Engineer: The target is a PAAR motif from an uncultured Caudovirales phage: MPSIHVLGDLNEERGAITDVPQSTVFINNKPVSVDGSLVEGGPTVTANGSPTVFIGGIPVNRTGDKDSDGTPRAEGSPDVHIG

The starting nanobody, numbered sequentially along its chain, is: QVQLVESGGGLVQAGGSLRLSCAVSGRDFDRYSVGWFRQAPGKEREFVAGISWGGGETYVADSAKGRFTISRDNAKNSVYLQMDSLKPEDTALYYCAANVGAFESVLTNRKYYAYWGQGTQVTVSS

Backbone model:
């Protein structure tokens, strides 16, 4: 199962999520990433999130989802998985 | 990546109208929310109007409510800002901007727009 991504999680180019545009759902006090979250080094953002799991109508990001530049999200938090 | 090009700016008399266009290039245009911002000399860039990636939600700043209308045409990969009843206070450099996602809280916040155009000047004379 792909793991859920939160603030600070990396893509496969070591690009960390630096800002998450929602503040209602948290895992371990970190907001859960949704499409459009900012990625270190910009202008890349998270994208292509879950087709089935949403926060505020916006897809949640998971391991393997491709950021806006095509880079896959790397291994996420070991505590939470989402499908 | 996505690129944005604004057009349609110009000089207009107070009470007049202009239509700004934002041509958005790149794959999957319909996954991007688009916002219009403006910056007058000596002021910070401010939100004007935004439209969600499905076109289902629009927001217009209070200063423009009732006068400006934002719309999108997915077949042309374009977003439009129709500006009516223009005032000298609307004089500014107008930017379009885009990001993936459509949260209400991000449509008005310039921080969450990753891609920006170069701007088109709107000048409203009295």
């Amino acid at each position: 199962m792909p793991s859920i991504h939160v603030l600070g999680d990396l893509n496969e180019e070591r690009g960390a999520i630096t800002d998450v545009p929602q503040s209602t759902v948290f895992i371990n006090n970190k907001p859960v990433s949704v499409d459009g979250s900012l990625v270190e080094g910009g202008p890349t953002v998270t994208a292509n999130g879950s087709p089935t799991v949403f926060i505020g109508g916006i897809p949640v990001n998971r391991t393997g989802d491709k950021d806006s530049d095509g880079t896959p999200r790397a291994e996420g938090s070991p505590d939470v998985h989402i499908g | 990546q996505v690129q944005l090009v604004e057009s349609g700016g110009g000089l207009v008399q107070a009470g007049g109208s202009l239509r700004l266009s934002c041509a958005v290039s790149g794959r999957d245009f319909d996954r991007y929310s688009v916002g219009w911002f403006r910056q007058a000399p000596g002021k910070e860039r401010e939100f004007v109007a935004g439209i969600s990636w499905g076109g289902g939600e629009t927001y217009v700043a209070d200063s423009a409510k009732g006068r400006f209308t934002i719309s999108r045409d997915n077949a042309k990969n374009s977003v439009y800002l129709q500006m009516d009843s223009l005032k000298p206070e609307d004089t500014a450099l107008y930017y379009c901007a885009a990001n993936v996602g459509a949260f209400e809280s991000v449509l008005t916040n310039r921080k969450y727009y990753a891609y920006w155009g170069q701007g088109t000047q709107v000048t409203v004379s009295s």

All structures and binding effects here are computed predictions, not measurements.

The first design makes two CDR3 replacements, p.Gly101Asn and p.Val106Ile. Gly101 grazes target Asp35 and Ile58, and Val106 rests on target Pro21. What happens?

Analyst: The pair is predicted to weaken binding. No reliable pose emerges to explain why, so the starting nanobody remains the current lead.

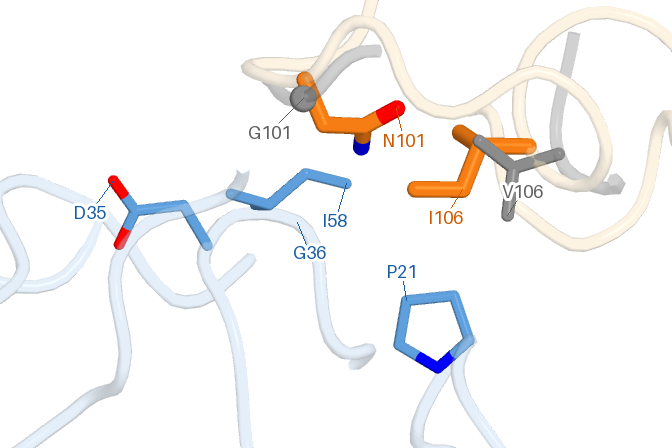
Replacements p.Gly101Asn and p.Val106Ile near target Pro21, Asp35 and Ile58, with old side chains gray, new ones orange and target residues blue. In every panel, a dashed line is a polar contact in that particular model; the description keeps to bonds found in a majority of the models.

Engineer: What about p.Gly101Arg with p.Lys111Asn? Lys111, also in CDR3, forms a salt bridge with target Asp19.

Analyst: Predicted binding weakens, and the pose is uncertain. Neutral asparagine cannot form that bridge, though the arginine may also contribute.

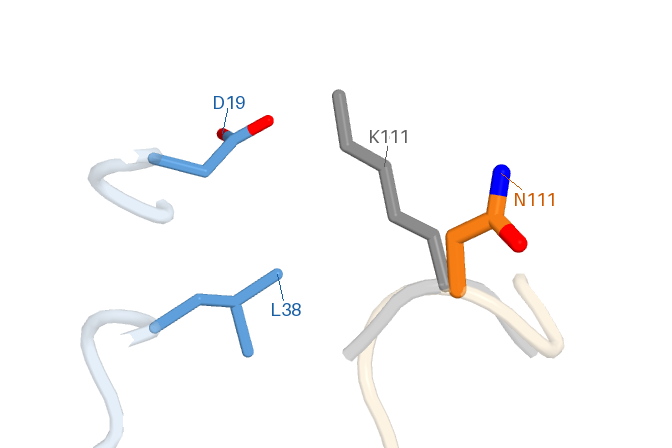
Replacement p.Lys111Asn overlaid on the earlier pose, near target Asp19 and Leu38.

Engineer: And p.Lys111His alone, at that same salt bridge?

Analyst: It is predicted to weaken binding, with no dependable pose. Histidine is shorter and mostly uncharged, so it probably partners Asp19 poorly.

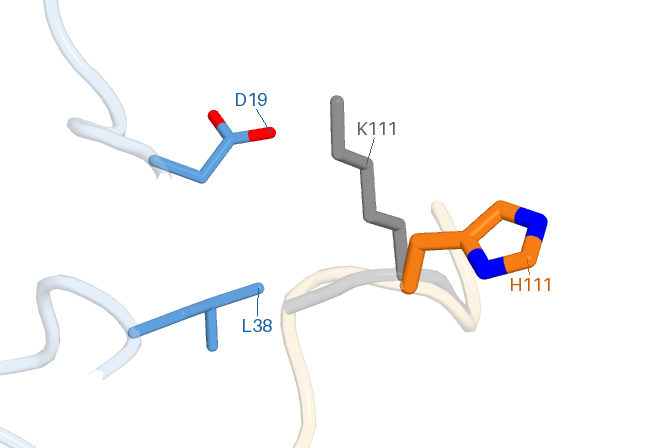
Replacement p.Lys111His overlaid on the earlier pose, near target Asp19 and Leu38.

Engineer: Next come p.Gly101Leu and p.Ala102Val. Both old residues brush target Ile58, and Gly101 also skims Asp35.

Analyst: Together they are predicted to strengthen binding, and this becomes the current lead. Leu101 settles against target Val45 and Ala47, plausibly burying nonpolar surface, while Val102 makes no lasting contact.

The pose also shifts. Binder Phe103 trades target Pro21 for Asp35, Ser105 hydrogen-bonds to the Pro21 backbone, and Ala114 meets Pro43. Binder Asn99 loses its hydrogen bond to the target's Gly36 backbone, and Val100 leaves Asp35.

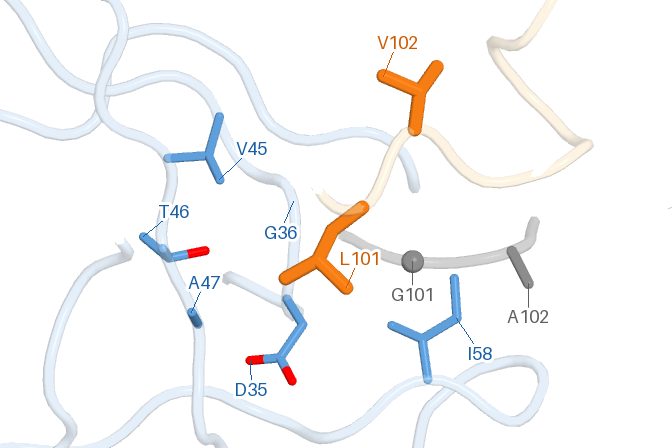
Replacements p.Gly101Leu and p.Ala102Val near target Asp35, Val45, Ala47 and Ile58.

Engineer: What does p.Leu101Gly do, removing the side chain that touches target Val45 and Ala47?

Analyst: Predicted binding weakens sharply, and the pose becomes unreliable. Val102 is still present, so this isolates leucine's importance in the current lead.

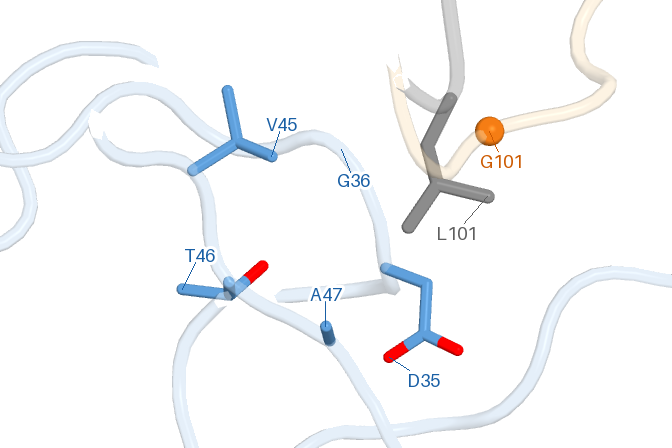
Replacement p.Leu101Gly near target Val45 and Ala47.

Engineer: How does p.Leu101Ile fare at the same patch?

Analyst: It is predicted to weaken binding greatly, with no trustworthy pose. Isoleucine is just as large but branches nearer the backbone, which suggests that shape matters alongside hydrophobicity.

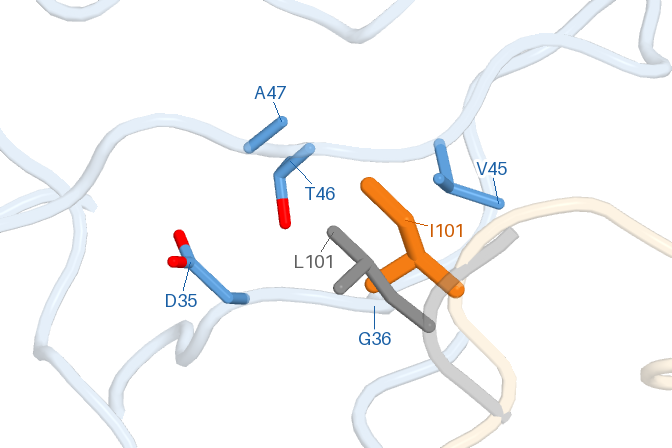
Replacement p.Leu101Ile near target Val45 and Ala47.

Engineer: Take p.Leu101Arg with p.Val106Arg, where the old residues contact target Val45 and Ala47, and Pro21, respectively.

Analyst: Much weaker binding is predicted, and the nanobody's placement is unclear. Charged groups probably suit these nonpolar surfaces badly, though the two effects cannot be separated.

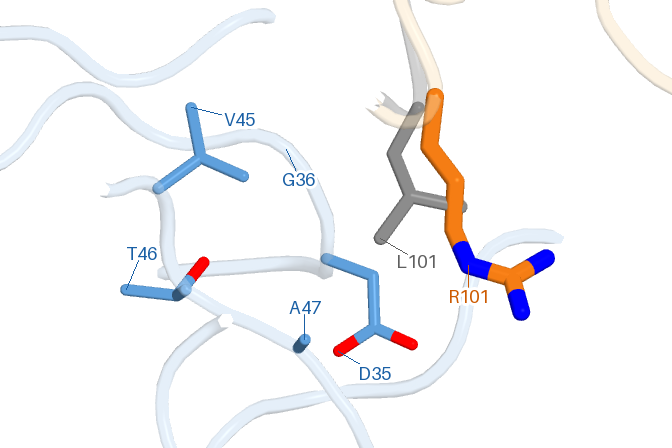
Replacement p.Leu101Arg overlaid on the earlier pose, near target Val45 and Ala47.

Engineer: What about p.Arg31Ser and p.Lys111Tyr? Arg31, in CDR1, initially hydrogen-bonds to target Asn48 but has no stable contact in the current lead. Lys111 bridges to target Asp19 and lies against Leu38.

Analyst: This design is predicted to weaken binding severely and yields no credible pose. Losing the salt bridge is the likelier cause, although Ser31 is not tested alone.

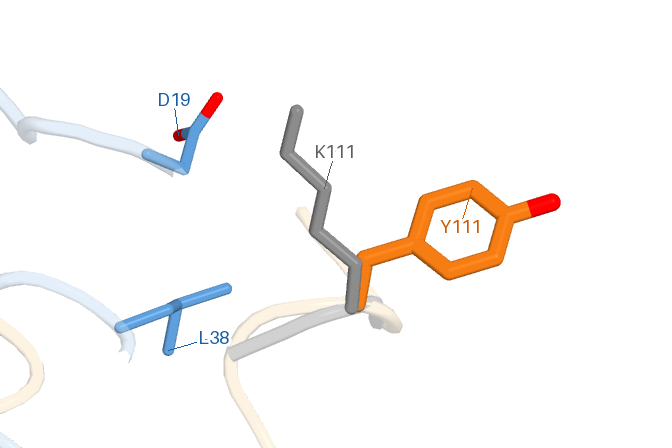
Replacement p.Lys111Tyr overlaid on the earlier pose, near target Asp19 and Leu38.

Engineer: And p.Arg31Ala with p.Leu101Lys? Of the old residues, only Leu101 holds the target steadily, at Val45 and Ala47.

Analyst: The prediction is weaker binding, without a settled pose. Lysine may bring an unwelcome charge to that patch, but alanine's share is unknown.

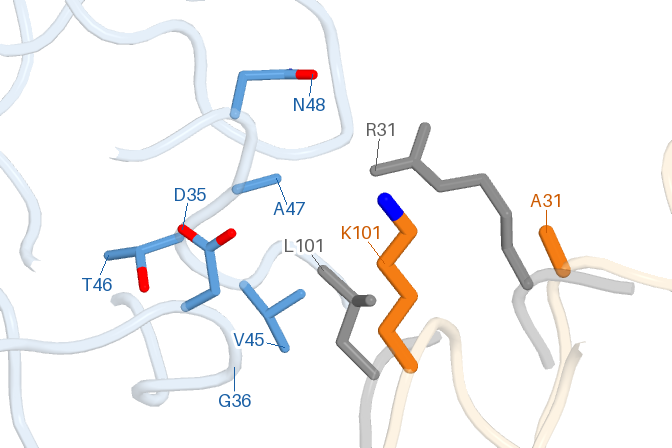
Replacements p.Leu101Lys and p.Arg31Ala near target Val45, Ala47 and Asn48.

Engineer: Consider p.Tyr112Asp and p.Tyr115Val in CDR3. Tyr112 hydrogen-bonds to target Asp19 and sits against it, Pro21 and Leu38. Tyr115 covers target Pro43.

Analyst: They are predicted to weaken binding substantially, leaving the pose unresolved. Both rings disappear, and binder Asp112 could repel target Asp19.

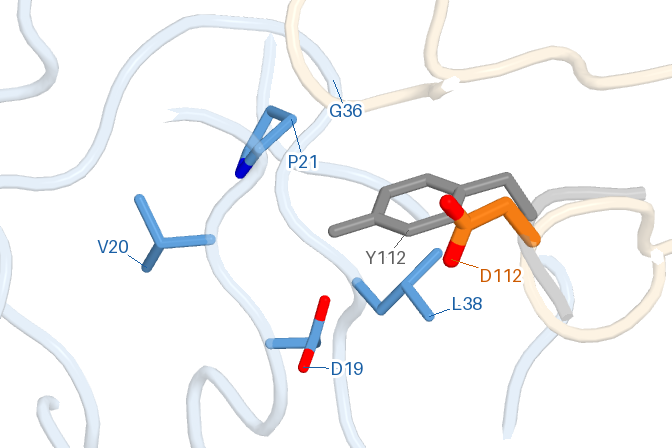
Replacement p.Tyr112Asp overlaid on the earlier pose, near target Asp19, Pro21 and Leu38.

Engineer: What does p.Phe103Tyr do? Phe103 leans on target Asp35 and Ile58.

Analyst: It is predicted to strengthen binding and joins the current lead. Tyr103 keeps both contacts, and binder Asn99 gains a hydrogen bond to the target's Pro43 backbone. The hydroxyl has no evident partner, so the benefit may be indirect.

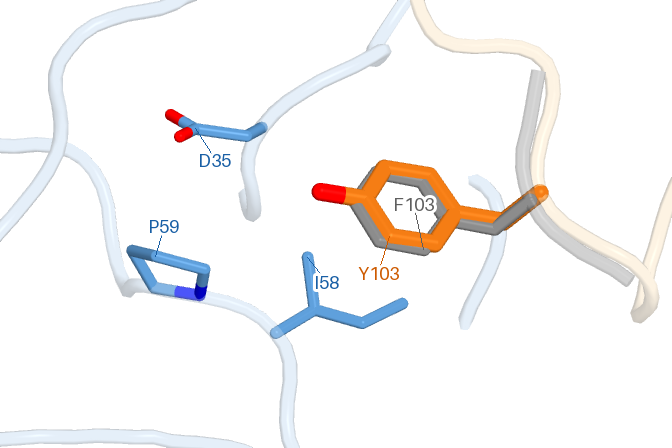
Replacement p.Phe103Tyr near target Asp35, Ile58 and Pro59.

Engineer: Next are p.Ser105Arg and p.Lys111Pro. Ser105 hydrogen-bonds to the target's Pro21 backbone, and Lys111 engages Asp19 and Leu38.

Analyst: Predicted binding weakens drastically. Arg105 keeps the hydrogen bond and lies along Pro21, but Pro111 only skims target Leu38, Gly41, Gly42 and Pro43. The pose moves, separating binder Leu101 from target Val45, and binder Val106 and Tyr112 from Pro21. The missing salt bridge and proline's rigid backbone are plausible causes.

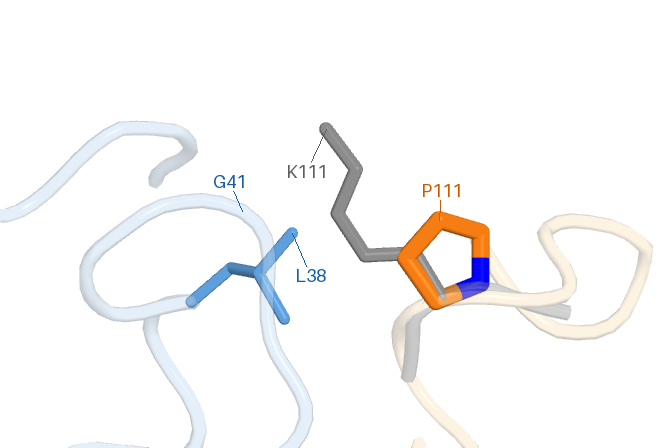
Replacement p.Lys111Pro near target Leu38 and Gly41, with the old binder overlaid on the new pose.

Engineer: How about p.Val100Leu with p.Ser105Val? Val100 lightly touches target Val45 and Ser68, while Ser105 has its hydrogen bond to Pro21.

Analyst: This pair is predicted to strengthen binding, and both enter the current lead. Leu100 remains peripheral, Val105 exchanges the hydrogen bond for nonpolar contact with Pro21, and binder Asn99 loses its bond to target Pro43. Covering the proline ring may help, but neither replacement is isolated.

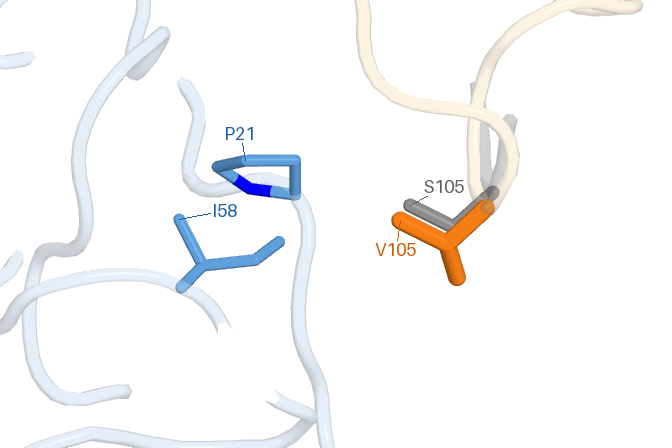
Replacement p.Ser105Val near target Pro21 and Ile58.

Engineer: And p.Leu100Ala with p.Tyr112Asn? Leu100 grazes target Val45 and Ser68. Tyr112 contacts target Asp19, Pro21 and Leu38, hydrogen-bonding to Asp19 and the Val20 backbone.

Analyst: They are predicted to weaken binding markedly, with no convincing pose. Asparagine probably cannot match tyrosine's reach or surface, though Ala100 may cost something too.

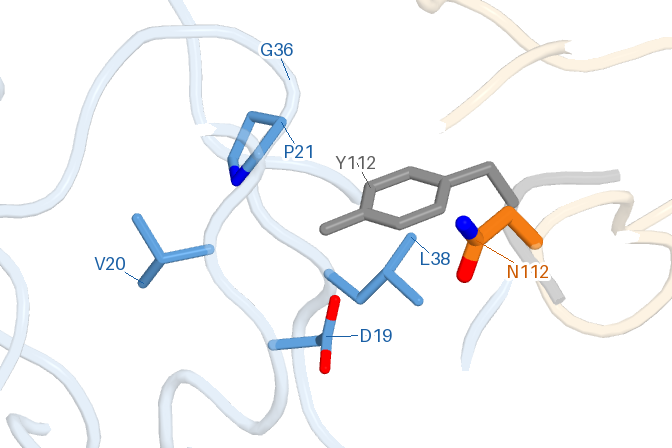
Replacement p.Tyr112Asn overlaid on the earlier pose, near target Asp19, Val20, Pro21 and Leu38.

Engineer: What about p.Leu101Asp and p.Tyr103Trp? Leu101 meets target Val45 and Ala47, and Tyr103 meets Asp35 and Ile58.

Analyst: Far weaker binding is predicted. Trp103 keeps those contacts, adds target Pro59 and hydrogen-bonds to the Asp35 backbone. However, binder Asp101 sits close to the equally negative Asp35, and binder Val105 leaves Pro21. Repulsion and the loss of leucine may outweigh anything tryptophan offers.

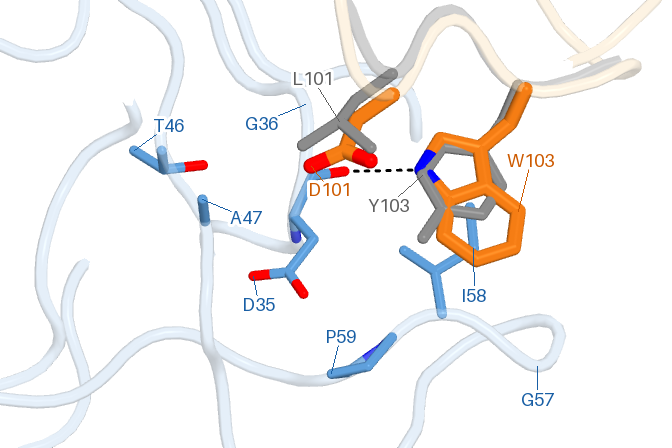
Replacements p.Tyr103Trp and p.Leu101Asp near target Asp35, Ala47, Ile58 and Pro59.

Engineer: Take p.Leu100Met with p.Val106Phe. Leu100 brushes target Val45 and Ser68, and Val106 rests on Pro21.

Analyst: The combination is predicted to weaken binding considerably, and its pose is doubtful. Phenylalanine might crowd Pro21, but no contacts are available to confirm that or to clear methionine.

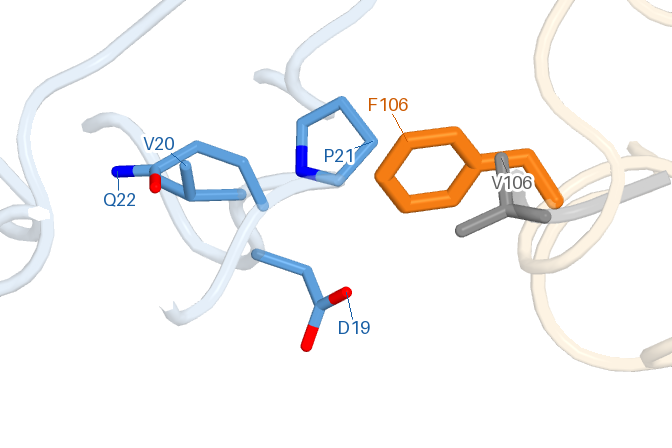
Replacement p.Val106Phe overlaid on the earlier pose, near target Val20, Pro21 and Gln22.

Engineer: What does p.Tyr115Phe do to the ring lying on target Pro43?

Analyst: Predicted binding is essentially unchanged, and the current lead keeps tyrosine. Phe115 still covers Pro43, so the hydroxyl seems dispensable.

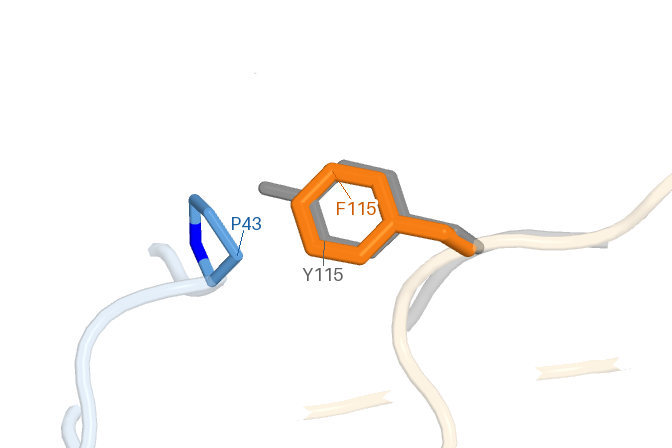
Replacement p.Tyr115Phe beside target Pro43.

Engineer: And p.Tyr115Asp at that same contact?

Analyst: It is predicted to weaken binding greatly. Asp115 has no steady hold on the target, and binder Tyr103 loses target Asp35. A small charged group probably cannot replace an aromatic face against proline.

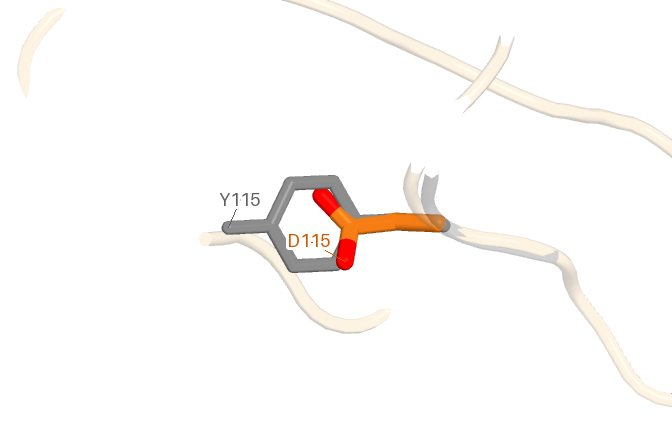
Replacement p.Tyr115Asp, with the old binder overlaid on the new pose and no target residue close enough to draw.

Engineer: How does p.Leu101Val fare, given leucine's contacts with target Val45 and Ala47?

Analyst: Binding is predicted to weaken sharply. Val101 touches target Asp35 instead, and binder Val105 loses Pro21. Valine is shorter and branches early like isoleucine, so it probably cannot reach the patch as leucine does.

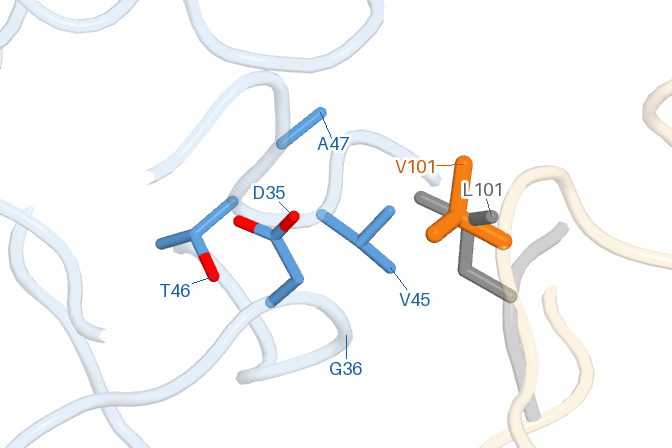
Replacement p.Leu101Val near target Asp35, Val45 and Ala47.

Engineer: Which design is best overall?

Analyst: The current lead, carrying p.Val100Leu, p.Gly101Leu, p.Ala102Val, p.Phe103Tyr and p.Ser105Val. It is predicted to bind far more strongly than the start, with moderate confidence in its interface. Its sequence is: QVQLVESGGGLVQAGGSLRLSCAVSGRDFDRYSVGWFRQAPGKEREFVAGISWGGGETYVADSAKGRFTISRDNAKNSVYLQMDSLKPEDTALYYCAANLLVYEVVLTNRKYYAYWGQGTQVTVSS

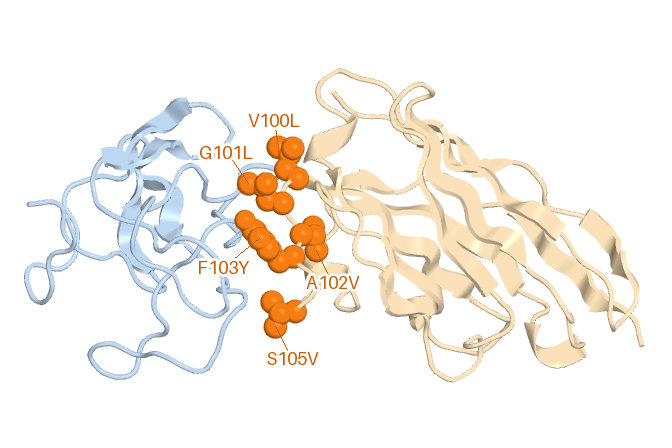
The final complex, with the target pale blue, the binder pale orange and side chains that differ from the start as orange spheres.

Engineer: What does this target want from a binder?

Analyst: The predictions favor a CDR3 that covers nonpolar patches on the target's loops and pairs with its Asp19. Binder position 101 favors leucine specifically, against target Val45 and Ala47. Position 103 prefers tyrosine to phenylalanine against Asp35 and Ile58. Valines at 105 and 106 cover target Pro21, though neither is tested alone.

Binder Lys111 supplies the positive charge for Asp19, while Tyr112 combines hydrogen bonds to Asp19 and Val20 with contact on Pro21 and Leu38. Target Pro43 is met by binder Ala114 and an aromatic ring at 115, either tyrosine or phenylalanine.

The predictions argue against glycine, isoleucine or valine at 101, losing the charge at 111, and aspartate at 115. On less certain evidence from paired replacements, they also disfavor charges at 101, larger residues at 106 and small polar ones at 112.